# A nanobody against a Pseudomonadota transcriptional regulator

The surface that this nanobody covers on its target, a transcriptional regulator from Pseudomonadota, has three parts: a helical region near the N-terminus rich in polar and charged side chains, a helix end that turns into a loop of small residues, and a loop near the C-terminus.

Target sequence: MKHYWDSLTQQERSHLAKRVGSSAGYLRLVFTGHKKAGFTLAQKLEEETAGAVTRSELRPDIYPGADSIRPAS

Starting nanobody: QLQLVESGGGLVQPGGSLRLSCEASGFTDGIYSMYWYRQAPGKQRELVAFITSGLVPFYADSVKGRFTISRDNAKNTVYLQMNSLRPEDTAIYYCVTLVYYDDDSEIYWGKGTPVTVSS

A model of the two together, with the target as the first chain:
């Protein structure tokens, strides 16, 4: 999640935040693991990133065992 | 009028390679990511790989190490190099683009290109 967030420009971050009804500051905390996305926010993030981040990645406590997309190492 | 045209699919033996291409047309400027999805018969669509506007690639675990995504921004084209193909890679592969506008975003899907991996 953090690697994906870091790959975005400031404009992309702002557009994503607007689309999901949040802020770039809050999303940074979510993508870096300092805050948990609420149920609705997790669903919207999956939808508005075209699956680049998933509900399972954002809330593994709710959706265990789902596969995720990984950055190239 | 945005259009995505996939090509490069076909029939290949296990262990073989294919290179998929997707040309995006009708874009003027924009911030966008490009994705490859696939759908095998009787299964849900799954994300295979995507590459951000900053050229940072991401892969599903099932294809990591075998597939390579790249893009040529001058041609608005994304590629998927598929090596060490397995029968389970058999699917229709879709090119997908996420485009951000000032106040909005849109997701565009190509029609798909079939890939069959069989002896």
């Amino acid at each position: 999640m953090k690697h994906y967030w870091d790959s975005l420009t400031q404009q992309e971050r702002s557009h994503l935040a607007k689309r999901v009804g949040s802020s770039a500051g809050y999303l940074r905390l979510v993508f870096t693991g300092h805050k948990k996305a609420g149920f609705t926010l997790a669903q919207k993030l999956e939808e508005e990133t075209a699956g680049a981040v998933t509900r399972s990645e954002l809330r593994p406590d709710i959706y265990p065992g789902a596969d995720s997309i990984r950055p190239a190492s | 009028q945005l259009q995505l045209v996939e090509s490069g699919g076909g029939l290949v033996q296990p262990g073989g390679s294919l290179r998929l291409s997707c040309e995006a047309s009708g874009f003027t400027d924009g911030i966008y990511s490009m994705y490859w999805y696939r759908q095998a018969p009787g299964k849900q669509r799954e994300l295979v790989a995507f590459i951000t506007s900053g050229l940072v690639p991401f892969y599903a675990d099932s294809v990591k190490g075998r597939f390579t995504i790249s893009r040529d921004n001058a041609k608005n084209t994304v590629y998927l190099q598929m090596n060490s193909l397995r029968p389970e890679d058999t699917a229709i592969y879709y090119c997908v683009t996420l485009v951000y506008y000032d106040d909005d975003s849109e997701i565009y899907w190509g029609k798909g290109t079939p890939v069959t991996v069989s002896s």

Residues are numbered sequentially along each chain, not by an antibody scheme. Every structure and every effect on binding described here comes from calculation rather than experiment.

At the start, the binder's CDR2 bridges target His3 and Tyr4 and the loop from Ile69 to Ala72. CDR3 runs along target Glu12, His15, Lys18 and Arg19, and joins CDR1 around target Thr49 and Ala50. Each step modifies the incumbent, the best design so far, and is judged against it.

## Step 1: D102H/S105D

The CDR3 pair D102H/S105D gives a large predicted loss. In the incumbent, the backbone of Asp102 hydrogen-bonds to target His15, and Ser105 bonds to target Arg19 and Glu48. The variant cannot be placed reliably. A carboxylate at position 105 may be repelled by Glu48, but the two substitutions are not separated. Neither is kept.

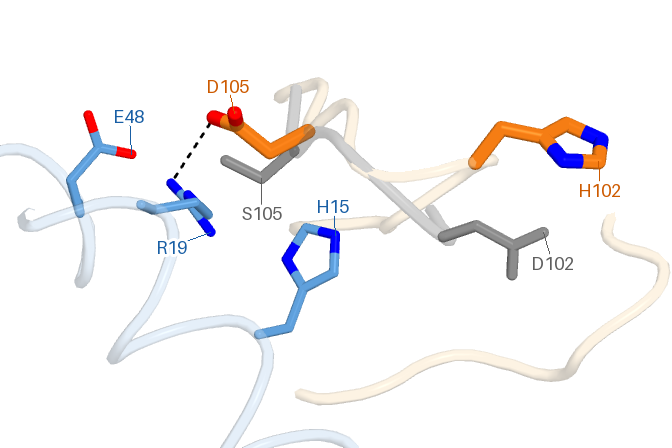
D102H/S105D beside target His15, Arg19 and Glu48, with old side chains in gray, new ones in orange and target residues in blue. Each close-up shows one of several predicted models, with close polar atoms joined by dashes; some don't hold up in repeat predictions, and the text doesn't count them.

## Step 2: V56L

V56L, in CDR2, is predicted to be deleterious. Valine rests against target His3 and Ser7, whereas the leucine variant has no dependable binding geometry. Both side chains are hydrophobic, so the longer reach of leucine may be what suits this helix poorly. Valine stays.

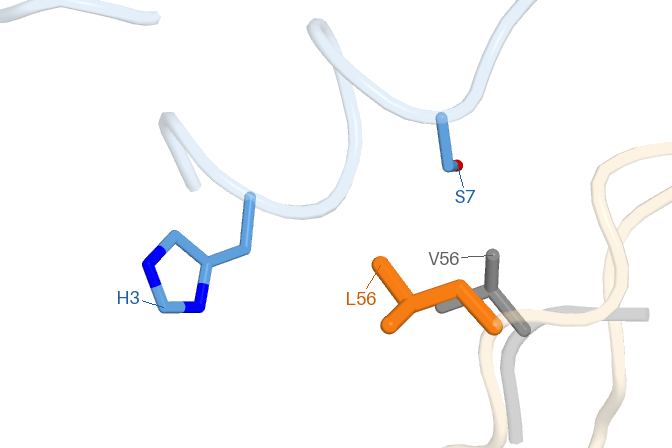
V56L with target His3 and Ser7.

## Step 3: F58G

F58G, in CDR2, produces a large predicted loss. The phenyl ring touches target His3, Tyr4, Ile69 and Pro71, joining two segments far apart in sequence. With glycine, no convincing complex emerges, probably because that broad nonpolar contact disappears and the backbone becomes more flexible. Phe58 is retained.

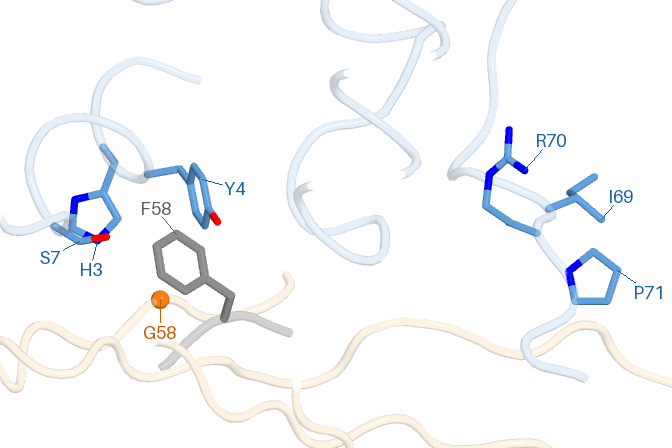
F58G with target His3, Tyr4, Ser7, Ile69, Arg70 and Pro71.

## Step 4: I107A

The CDR3 substitution I107A is predicted to be strongly deleterious. Isoleucine lies against target Ala50, and the variant's position on the target is uncertain. Since Ala50 offers only a methyl group, the binder presumably has to supply the bulk that closes the gap. The incumbent stands.

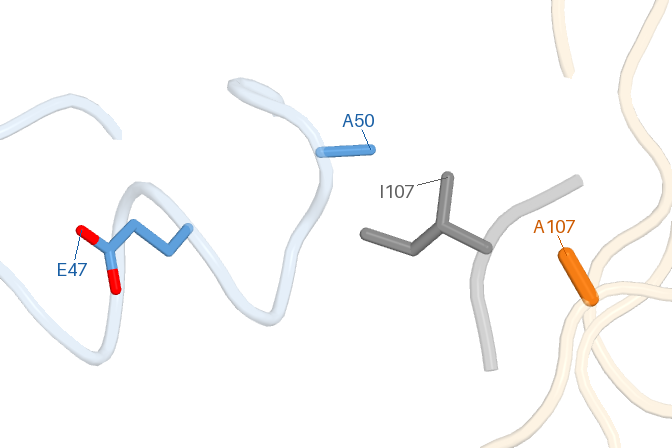
I107A with target Glu47 and Ala50.

## Step 5: Y32S/S105T

Y32S in CDR1 and S105T in CDR3 together bring a large predicted gain. Tyr32 has no persistent partner, whereas Ser32 hydrogen-bonds to target Glu12. Thr105 preserves the serine's bond to target Glu48 and exchanges Arg19 for His15.

The binder also shifts: the backbones of its Asp103 and Asp104 gain bonds to target Arg19 and His15, respectively, while that of Asp102 releases His15. Small hydroxyl side chains may let the loops settle better on this polar face, although neither substitution can be credited alone. Both are carried forward.

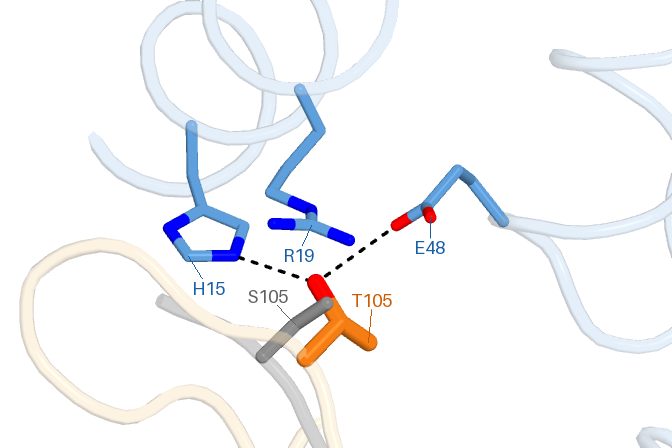
S105T with target His15, Arg19 and Glu48.

## Step 6: Y35L

Y35L, in CDR1, is predicted to be neutral. Leucine maintains the tyrosine's contact with target Ala50 but gives up its hydrogen bond to the backbone of target Thr49. That bond seems to add little, perhaps because water can satisfy the same groups. The incumbent keeps Tyr35.

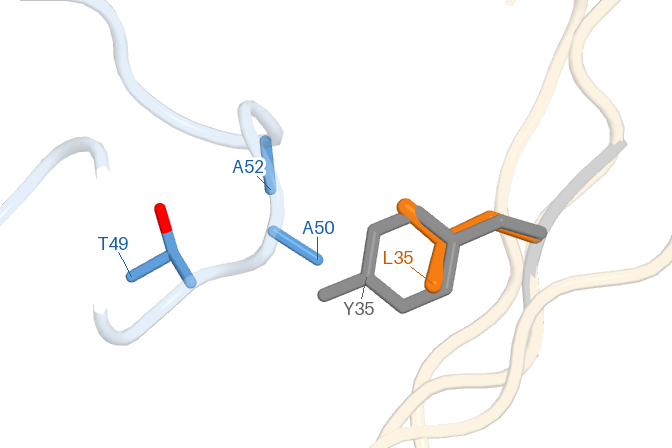
Y35L with target Thr49, Ala50 and Ala52.

## Step 7: G54I

A predicted gain follows from G54I in CDR2. Glycine makes no lasting contact, while isoleucine leans on target Ser7. Contacts seen in the starting design also return: binder Phe58 meets target Pro71, Tyr59 meets target Ala72, and Lys64 bonds to the Pro71 backbone. The added side chain may steady the whole CDR2 face. Ile54 joins the incumbent.

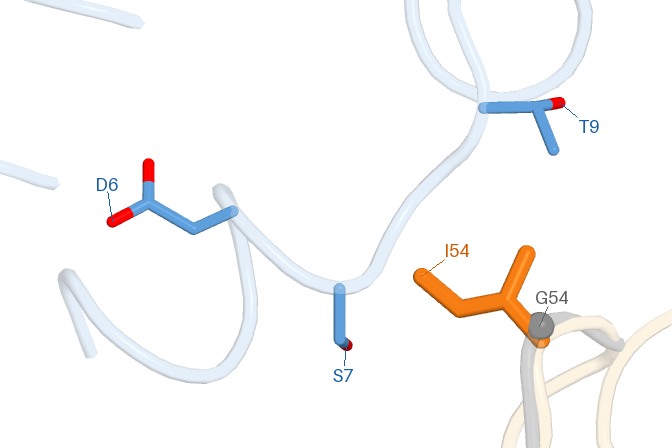
G54I with target Asp6, Ser7 and Thr9.

## Step 8: Y101D

Y101D, in CDR3, leaves predicted binding essentially unchanged. Either residue only grazes target His15, which suggests that this side chain matters little. Binder Leu98 gains contact with target Ala50, and the Asp102 backbone bonds to His15 again, without net benefit. Tyr101 remains.

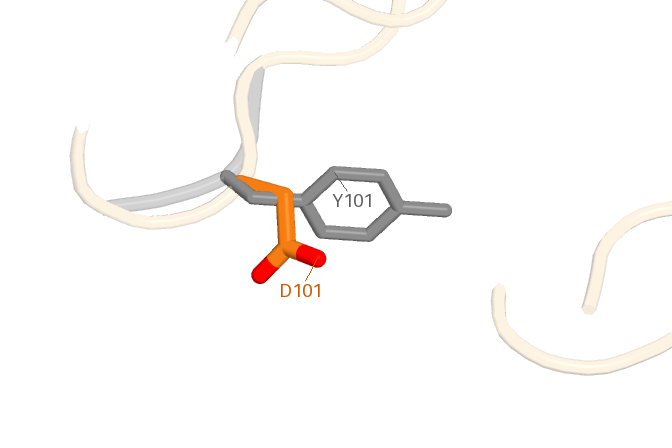
Y101D, with no target residue near enough to be drawn.

## Step 9: L98I

L98I, in CDR3, results in a predicted loss. Leucine sits against target Thr49, and isoleucine touches both Thr49 and Ala50, so the contacts do not explain the result. Branching nearer the backbone may be awkward here. Leucine is kept.

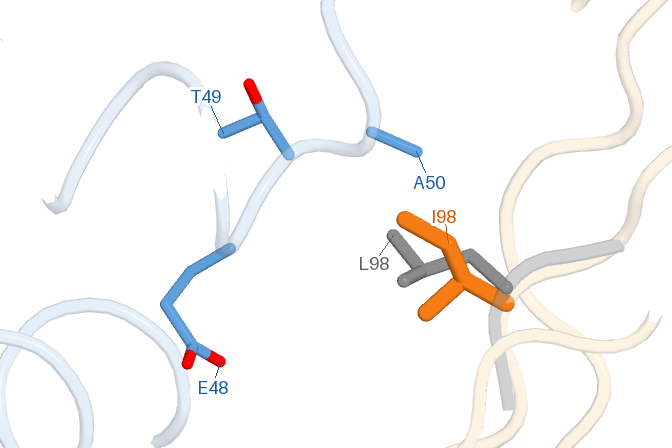
L98I with target Glu48, Thr49 and Ala50.

## Step 10: F58N

In CDR2, F58N is predicted to be deleterious. The incumbent's ring contacts target His3, Tyr4, Ser7, Ile69, Arg70 and Pro71. Asparagine merely brushes His3, and binder Lys64 loses its packing against target Ala72. Like glycine, a small polar amide apparently cannot fill the space between the helix and the loop. Phenylalanine stays.

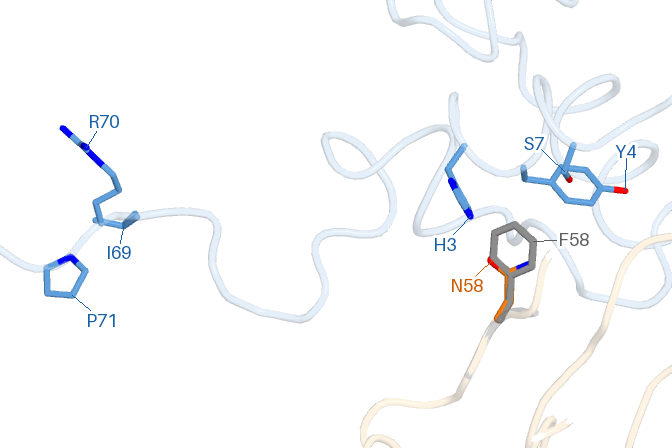
F58N with target His3, Tyr4, Ser7, Ile69, Arg70 and Pro71.

## Step 11: D103N

The CDR3 substitution D103N is predicted to be neutral. Both residues bond to target Arg19 through their backbone, an interaction that needs no side-chain charge, which may explain the tolerance. The incumbent retains Asp103.

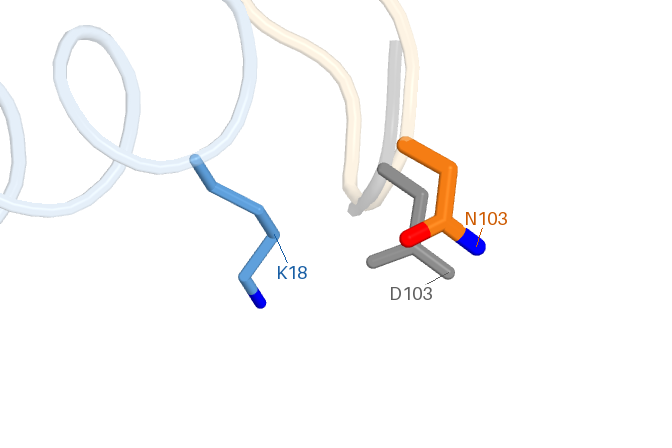
D103N with target Lys18.

## Step 12: T52Y/V56Q

Combining T52Y and V56Q in CDR2 causes a large predicted loss. Binder Thr52 and Val56 both lie against target Ser7, and Val56 also reaches His3. The variant finds no trustworthy docking arrangement. Two larger side chains may crowd the helix, though their shares of the loss are unknown. Both are discarded.

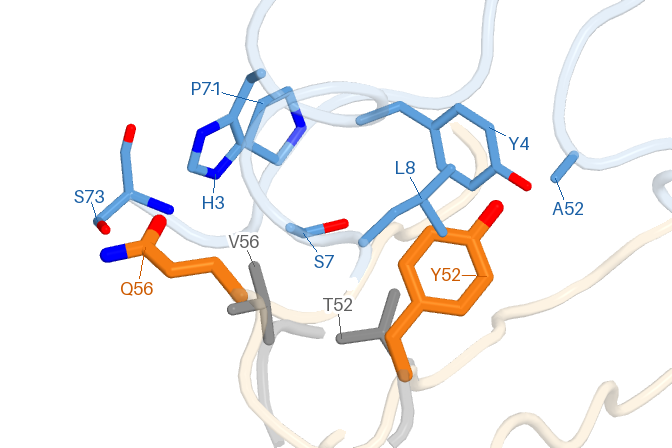
T52Y/V56Q laid onto the incumbent's pose, with target His3, Tyr4, Ser7, Leu8, Ala52, Pro71 and Ser73.

## Step 13: L98F

L98F, in CDR3, is predicted to be strongly deleterious. Leucine's contact with target Thr49 gives way to a complex too uncertain to interpret. Taken with L98I, this suggests a site that selects for shape as well as hydrophobicity. The incumbent is unchanged.

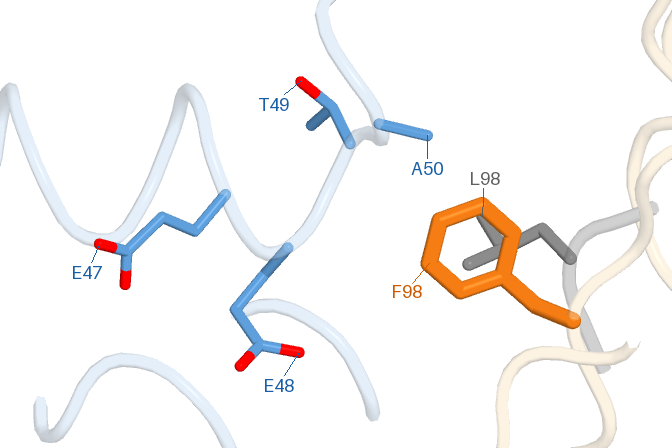
L98F with target Glu47, Glu48, Thr49 and Ala50.

## Step 14: F50Y/T52F

The CDR2 pair F50Y/T52F leads to a large predicted loss. Binder Phe50 nestles among target Tyr4, Ala52 and Ile69, while Thr52 touches target Ser7. The variant's binding mode is unresolved. Burying a hydroxyl in a nonpolar patch, forcing in a second ring, or both could be responsible. Neither substitution is adopted.

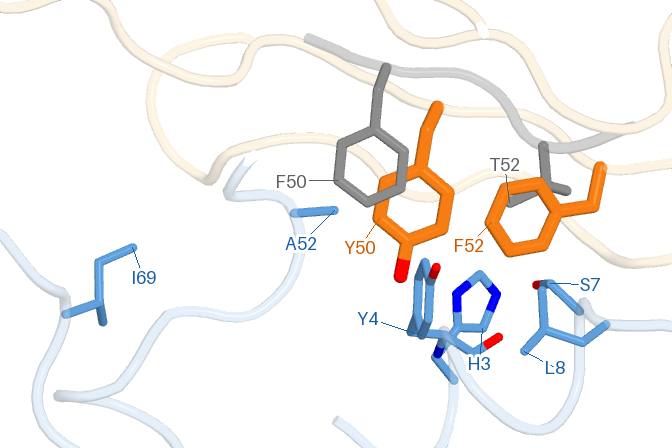
F50Y/T52F with target His3, Tyr4, Ser7, Leu8, Ala52 and Ile69.

## Step 15: Y100L

Y100L, in CDR3, is predicted to be beneficial. Tyrosine and leucine both rest on target Glu12 and His15, so the contacts offer no clear reason. A smaller aliphatic group may fit more easily against the glutamate's methylenes and the histidine ring. Leu100 is carried forward.

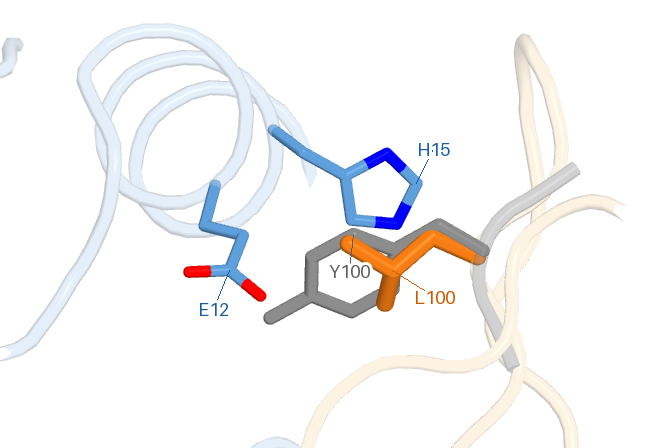
Y100L with target Glu12 and His15.

## Step 16: T52M

T52M, in CDR2, incurs a large predicted loss. Threonine lies against target Ser7 and now hydrogen-bonds to its backbone. Methionine lacks the hydroxyl, and the variant cannot be positioned with any certainty. This single substitution, consistent with the paired ones bearing tyrosine or phenylalanine, points to limited room. Thr52 stays.

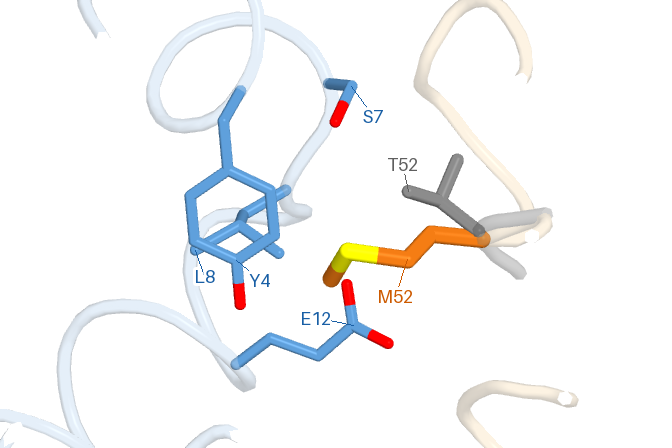
T52M laid onto the incumbent's pose, with target Tyr4, Ser7, Leu8 and Glu12.

## Step 17: T105Y

In CDR3, T105Y is predicted to be strongly deleterious. Threonine hydrogen-bonds to target His15 and Glu48. Tyrosine lies across His15, Arg19 and Glu48, bonds to the side chain and backbone of Glu48, and engages Arg19 through its own backbone.

Elsewhere, binder Ser32, Leu100 and Asp102 add contacts with target Glu12, Gln11 and His15, respectively. However, the bonds from binder position 105 to His15, Thr52 to Ser7 and the Asp103 backbone to Arg19 disappear. The ring may displace a better-fitting arrangement, and more contact need not mean tighter predicted binding. Threonine is retained.

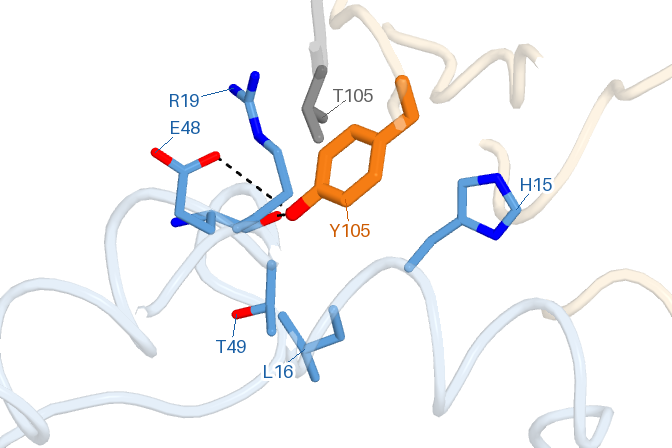
T105Y with target His15, Leu16, Arg19, Glu48 and Thr49.

## The resulting design: Y32S/G54I/Y100L/S105T

The best design combines steps 5, 7 and 15. It shows a large predicted gain over the start, and its interface is modelled with confidence.

Final sequence: QLQLVESGGGLVQPGGSLRLSCEASGFTDGISSMYWYRQAPGKQRELVAFITSILVPFYADSVKGRFTISRDNAKNTVYLQMNSLRPEDTAIYYCVTLVLYDDDTEIYWGKGTPVTVSS

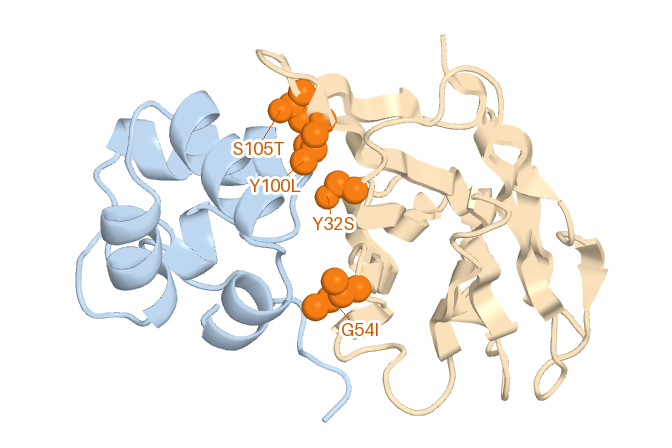
The whole final complex, with the target in pale blue, the binder in pale orange and side chains that differ from the start as orange spheres.

## What this target wants from a binder

Between the target's first helix and its C-terminal loop, the predictions favor phenylalanine at binder position 58, with Phe50 alongside, although the latter is changed only in a pair. Around target Ser7 they favor compact Thr52 and Val56, with isoleucine rather than glycine at 54. Over target Thr49 and Ala50, they favor the particular aliphatic shapes of Leu98 and Ile107.

On the polar face formed by target Glu12, His15 and Glu48, they favor leucine at binder position 100 and, as a pair, the small hydroxyl residues Ser32 and Thr105. Binder positions 35, 101 and 103 each tolerate the one alternative tried.

The changes to avoid, by these predictions, are shrinking binder residues 58 or 107, lengthening 52 or 56, reshaping 98, and placing a bulky ring, or possibly an acid, at 105.